Researcher: The target is a site-specific integrase from Enterobacterales, an enzyme of the family that cuts and rejoins DNA at specific sites; this sequence may be one domain of it. The binder is a nanobody.
Target sequence: MNNPHLSMNITLVEQWLGLLVDLGRADATIKAYRRALAHYLHYCDEQSISPQAVRFEDFAGYIRPQLPGMKHPVASATLQLRISAIRLWYDFLHY
Starting design: QVQLQQSGGGLVQAGGSLRLSCAASGRISKNNIFGWFRQAPGKEREFVGGIYWTFDLTTYADSVRGRFTISRDDAKATVYLQMNSLKPEDTAVYYCATVANISTNIYTLDGAIWGQGTQVTVSS
How does the starting design sit?

Modeller: It lies across target helices and the target's N-terminal tail, mostly through CDR2 and CDR3. Numbering is sequential along each chain. In CDR2, the binder's F55 and L57 meet a largely nonpolar helical surface around the target's I10 and A38, while Y52 reaches the target's L6, S7 and I10. T59 hydrogen-bonds to the target's D45, and R65, in the framework, forms a salt bridge with the target's E46. From CDR3, S103 hydrogen-bonds to the target's T11, and Y107 covers the tail at N2 and N3. All of this, contacts and outcomes alike, comes from computed structures judged at the interface, not from measurements.

Researcher: The first step is Y52L/F55S. What do those residues do beforehand?

Modeller: Y52 packs on the target's L6 and I10 and hydrogen-bonds to S7, at both its side chain and its backbone. F55 packs on the target's I10, V13, E14, R34 and A38. Together the substitutions are predicted to impair binding, so the starting design stays the current lead. The variant's pose is too uncertain for its contacts to be read. A likely reason is the loss of two aromatic rings and a hydroxyl, though the pair can't be separated.

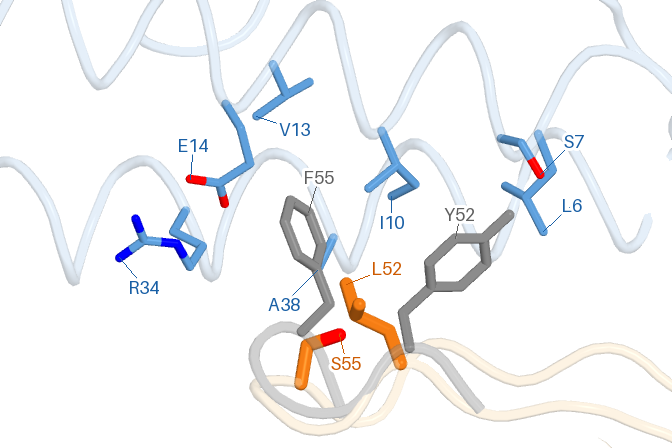
Close-up of Y52L/F55S laid onto the earlier pose, with the old side chains gray, the new ones orange and target residues including L6, S7, I10 and R34 blue. Here and below, any dashes link polar atoms that lie close in one sampled model; only those that persist from model to model count as bonds in the text.

Researcher: Next, S103T in CDR3, which keeps a hydroxyl.

Modeller: S103 hydrogen-bonds to the target's T11. With threonine there, the design is predicted to bind worse, and the lead is unchanged. No new contact can be trusted. Since the hydroxyl is still present, the added methyl group may be what fits poorly.

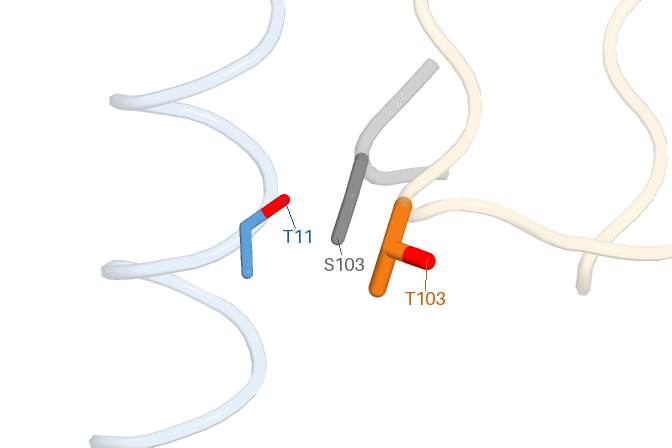
Close-up of S103T beside the target's T11.

Researcher: And L57Y, a larger side chain in CDR2?

Modeller: L57 packs on the target's I10 and H42. The substitution is expected to hurt binding, and it isn't carried forward. The model doesn't settle on a reliable pose; perhaps tyrosine's bulk and polar hydroxyl suit this mostly nonpolar spot less well than compact leucine.

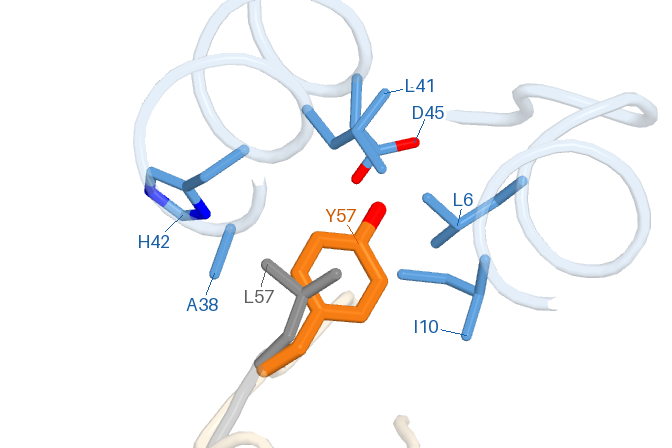
Close-up of L57Y laid onto the earlier pose, near the target's I10, A38, L41 and H42.

Researcher: The next step is F55W/T104S. What is at stake?

Modeller: F55 has the broad packing already described, from the target's I10 to A38. T104 contributes a hydrogen bond from its own backbone to the target's S7. This pair is predicted to improve binding by a wide margin, and it becomes the current lead. W55 keeps all of F55's contacts, adds packing on the target's L37 and L41, and gains a hydrogen bond to E14. S104 keeps the backbone bond. The larger ring with a polar group probably helps, but the T104S share is not isolated.

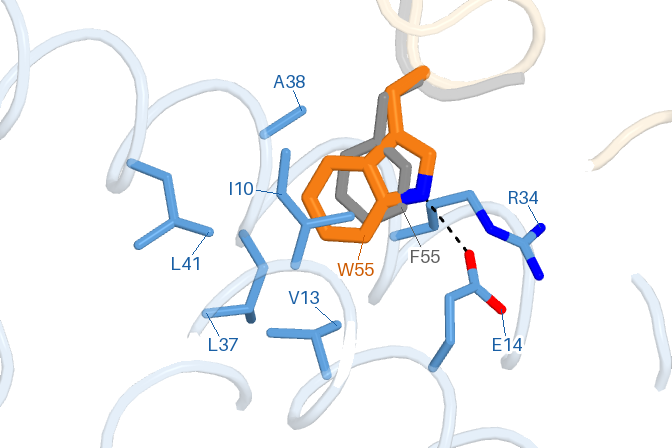
Close-up of F55W, with the target's I10, E14, R34, L37 and L41 among the residues drawn.

Researcher: What about I28T in CDR1?

Modeller: I28 has no steady contact with the target. The substitution is predicted to be harmless, with binding about the same, and the lead is kept as it is. T28 makes no steady contact either, which fits a position away from the interface.

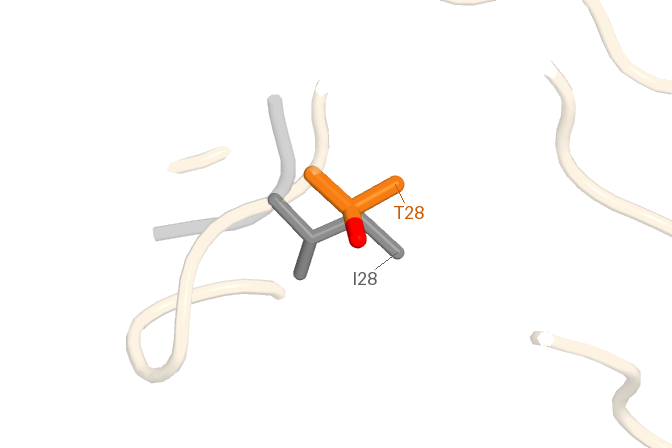
Close-up of I28T, with no target residue near enough to be drawn.

Researcher: Then T54K, right beside W55.

Modeller: T54 only grazes the target's R34. Lysine here is predicted to be helpful, a plain gain, and T54K joins the current lead. K54 forms a salt bridge with the target's E14 and packs along R34, even though the two positive charges sit close together. The likely reading is that the attraction to E14 outweighs that repulsion. The binder's R65 also packs on the target's E46.

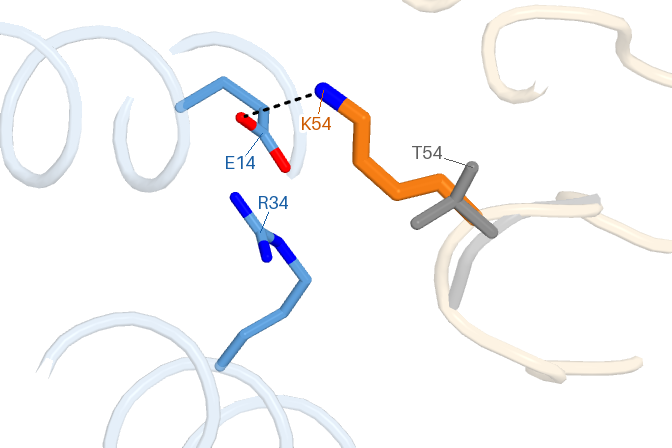
Close-up of T54K, with the target's E14 and R34.

Researcher: N31D puts a negative charge in CDR1. Does N31 touch anything?

Modeller: Nothing steadily. Even so, the substitution is predicted to be strongly harmful, and the lead stands. The contacts don't explain this. The new charge is the obvious chemical change, but how it does harm is unclear, as the variant has no dependable pose.

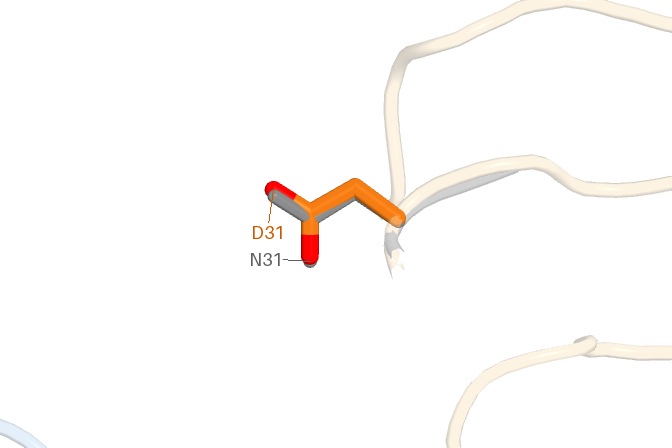
Close-up of N31D laid onto the earlier pose, with no target residue near enough to be drawn.

Researcher: N101D makes the same change of residue in CDR3.

Modeller: N101 also lacks a steady target contact. Binding is expected to be hurt badly, so N101 remains. Again the pose is unreliable and the contacts give no explanation; an added negative charge may be unwelcome here, but that is only a guess.

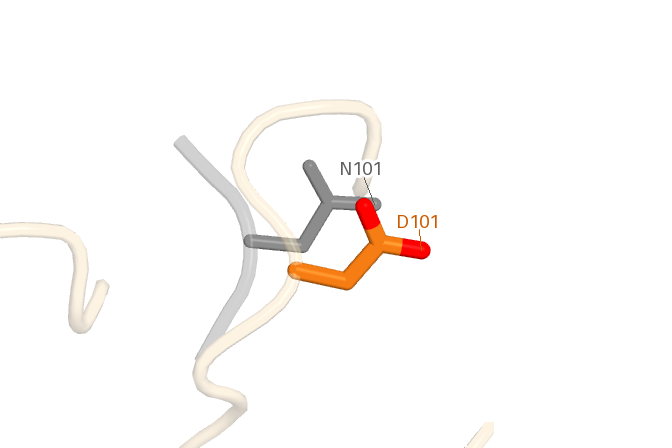
Close-up of N101D laid onto the earlier pose, with no target residue near enough to be drawn.

Researcher: Now N105S/Y107S, further along CDR3.

Modeller: N105 lightly touches the target's S7. Y107 packs on the target's N2 and N3 and hydrogen-bonds to the backbone of N3. The double substitution is predicted to bind worse, and the lead doesn't change. S105 still touches S7 lightly, but S107 keeps only a slight contact with N2. Extra contacts to the target's S7 from the binder's Y52 and S104 don't make up the difference. Serine is probably too small to replace tyrosine on the tail, though the two changes come together.

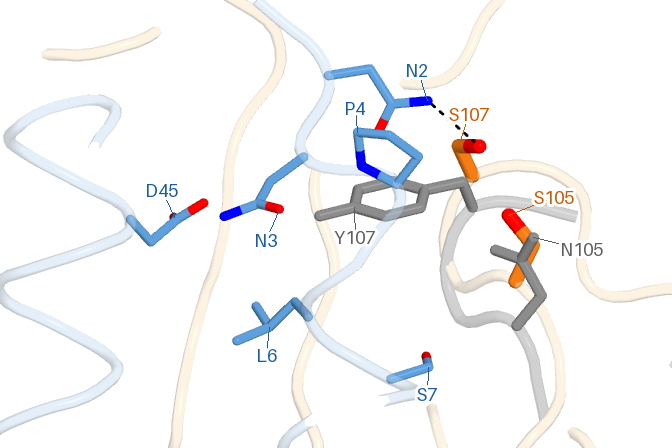
Close-up of Y107S/N105S, with the target's N2, N3 and S7 among the residues drawn.

Researcher: Y52I/S104K comes next.

Modeller: In the current lead, Y52 packs on the target's L6 and I10 and hydrogen-bonds to S7, which S104 just touches. The pair is predicted to impair binding severely and is dropped. No contacts can be assigned with confidence. Isoleucine is nonpolar but has neither ring nor hydroxyl, and lysine adds bulk and charge; which matters more can't be told.

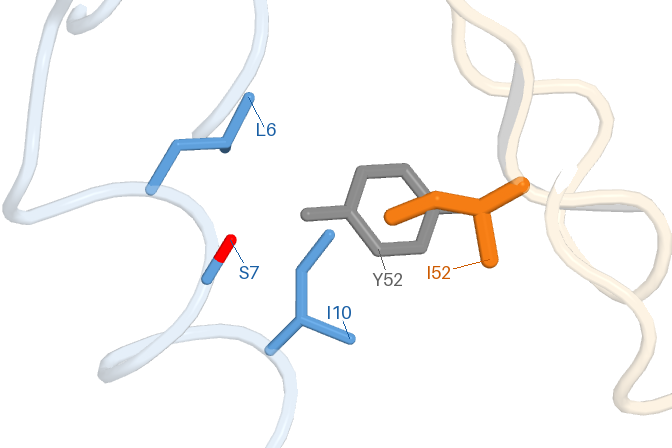
Close-up of Y52I laid onto the earlier pose, with the target's L6, S7 and I10.

Researcher: What if the neighbours trade residues, as in K54W/W55K?

Modeller: K54 holds the salt bridge to the target's E14, while W55 packs broadly from I10 to L41 and hydrogen-bonds to E14. The exchange is expected to hurt a great deal, so the lead keeps its order. The resulting pose isn't trustworthy. The same two side chains are present, so their placement seems to matter: the aromatic ring belongs at 55, where the nonpolar packing is.

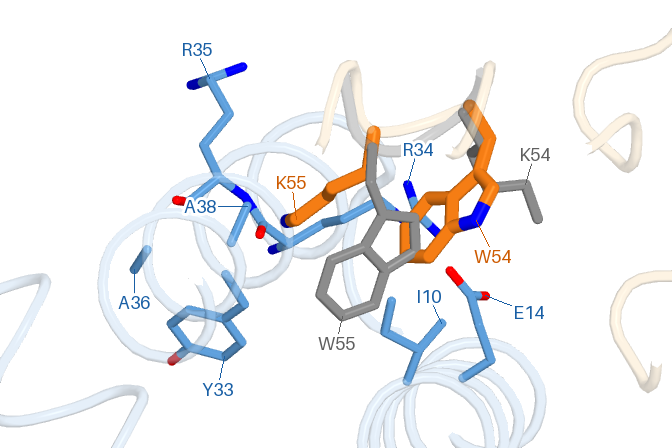
Close-up of K54W/W55K laid onto the earlier pose, with the target's I10, E14, R34 and A38 among the residues drawn.

Researcher: And W55Y/A112G?

Modeller: W55 has the contacts just listed; A112, in CDR3, has no steady one. Together the substitutions are predicted to improve binding clearly, and both enter the current lead. Y55 retains the hydrogen bond to the target's E14 and the packing on I10, V13, E14, R34 and A38, but gives up L37 and L41. Elsewhere, the binder's L57 now packs on the target's L41, and S103 on T11. A smaller polar aromatic may let its neighbours settle closer, but G112 could contribute too.

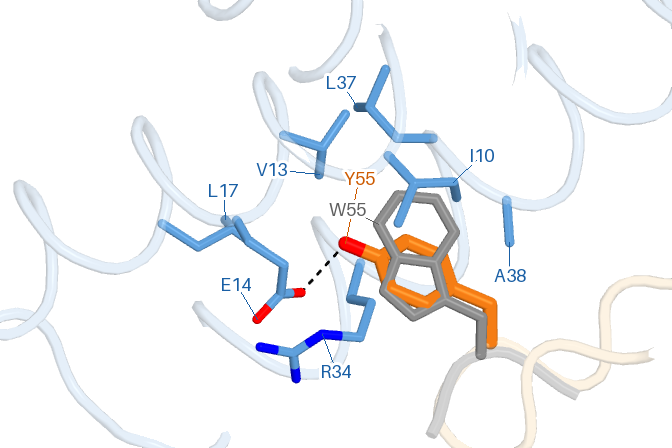
Close-up of W55Y, with the target's I10, E14, R34 and L37 among the residues drawn.

Researcher: Y52A now changes Y52 on its own.

Modeller: Y52 still packs on the target's L6 and I10 and bonds to S7. Alanine is predicted to be very harmful, and Y52 stays. The model gives no firm pose for A52. Alanine lacks both the ring and the hydroxyl, which likely accounts for the loss.

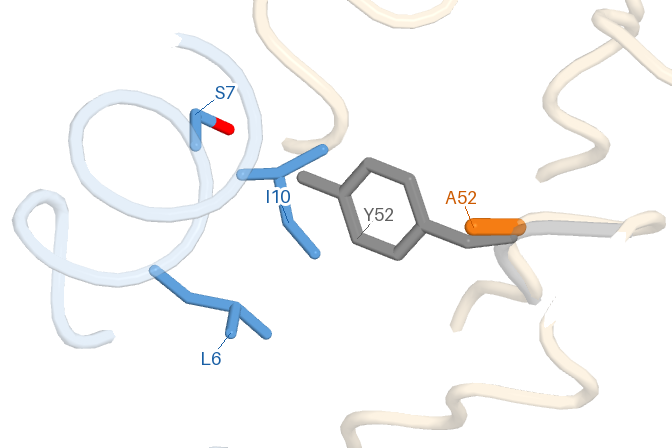
Close-up of Y52A laid onto the earlier pose, with the target's L6, S7 and I10.

Researcher: Y55K/S103T revisits two positions.

Modeller: Y55 packs around the target's I10 and R34 and bonds to E14; S103 packs on T11. The combination is predicted to bind far worse, leaving the lead intact. Its contacts can't be read reliably. Lysine removes the aromatic ring and brings positive charge towards the target's R34, a probable cost, but S103T shares the step.

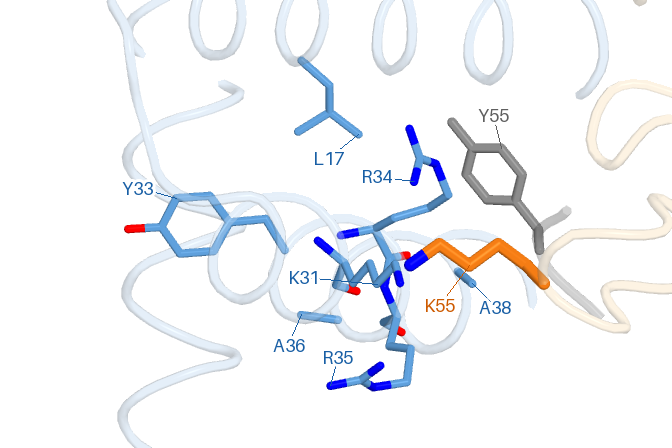
Close-up of Y55K laid onto the earlier pose, with the target's K31, R34, R35 and A38 among the residues drawn.

Researcher: And Y55F/T59V, which removes two hydroxyls?

Modeller: Y55 hydrogen-bonds to the target's E14, and T59 to D45 while also packing on L6. Losing both hydroxyls is expected to hurt severely, and neither substitution is kept. The pose is again uncertain. Lost polar contacts are a fair inference, but this step doesn't divide the blame.

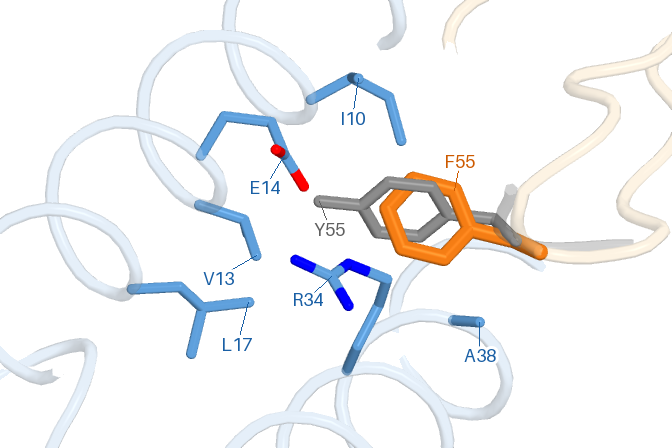
Close-up of Y55F laid onto the earlier pose, with the target's I10, E14 and R34 among the residues drawn.

Researcher: Then take Y55F alone.

Modeller: The ring remains, and only the hydroxyl, with its bond to the target's E14, is at issue. By itself, the substitution is predicted to impair binding greatly, so Y55 stays. No reliable pose shows what F55 does instead, but losing that polar partner is the simplest reading.

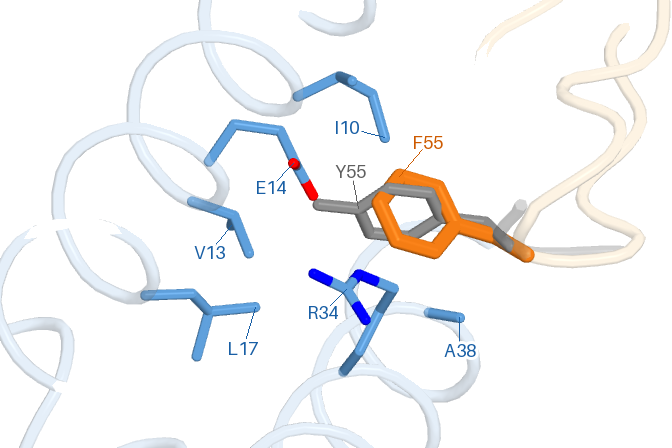
Close-up of Y55F as a single substitution laid onto the earlier pose, with the target's I10, V13, E14 and R34 among the residues drawn.

Researcher: Which design stands at the end?

Modeller: The one carrying T54K, F55Y, T104S and A112G relative to the start. It is predicted to bind far better than the starting design.
Final design: QVQLQQSGGGLVQAGGSLRLSCAASGRISKNNIFGWFRQAPGKEREFVGGIYWKYDLTTYADSVRGRFTISRDDAKATVYLQMNSLKPEDTAVYYCATVANISSNIYTLDGGIWGQGTQVTVSS

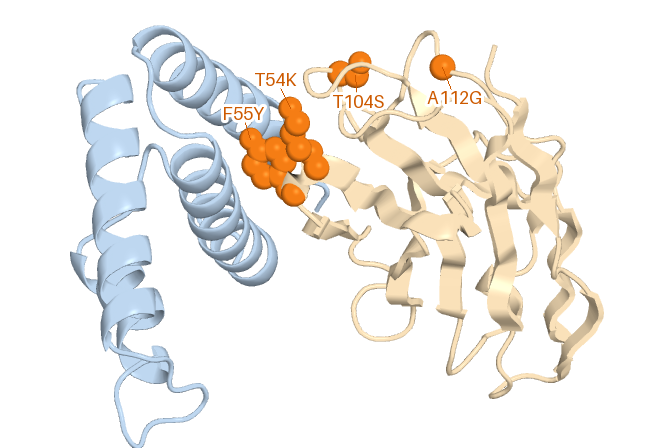
The whole final complex, with the target pale blue, the binder pale orange and the side chains that differ from the start shown as orange spheres.

Researcher: So what does this target want from a binder?

Modeller: The predictions favor an aromatic side chain with a polar group at 55, packing on the target's I10, V13, A38 and R34 while bonding to E14. Tryptophan and tyrosine both serve; phenylalanine alone falls well short in the later lead, and lysine or serine fares badly in combined steps. Position 54 favors a positive charge for E14.

Position 52 favors tyrosine, over the target's L6, I10 and S7: alanine alone is harmful, and leucine and isoleucine fail in pairs. Position 57 favors leucine over tyrosine against the nonpolar surface, and 103 favors small serine over threonine near T11. Y107 looks valuable on the target's tail, though its only test also changes N105.

T59 and R65 face the target's acidic D45 and E46, so a hydroxyl and a positive charge look sensible there, but R65 is never varied and T59 only in a pair. Avoid new negative charge at 31 and 101, even without a contact to explain why. Position 28 seems tolerant, at least of threonine. The separate effects of T104S and A112G remain unknown.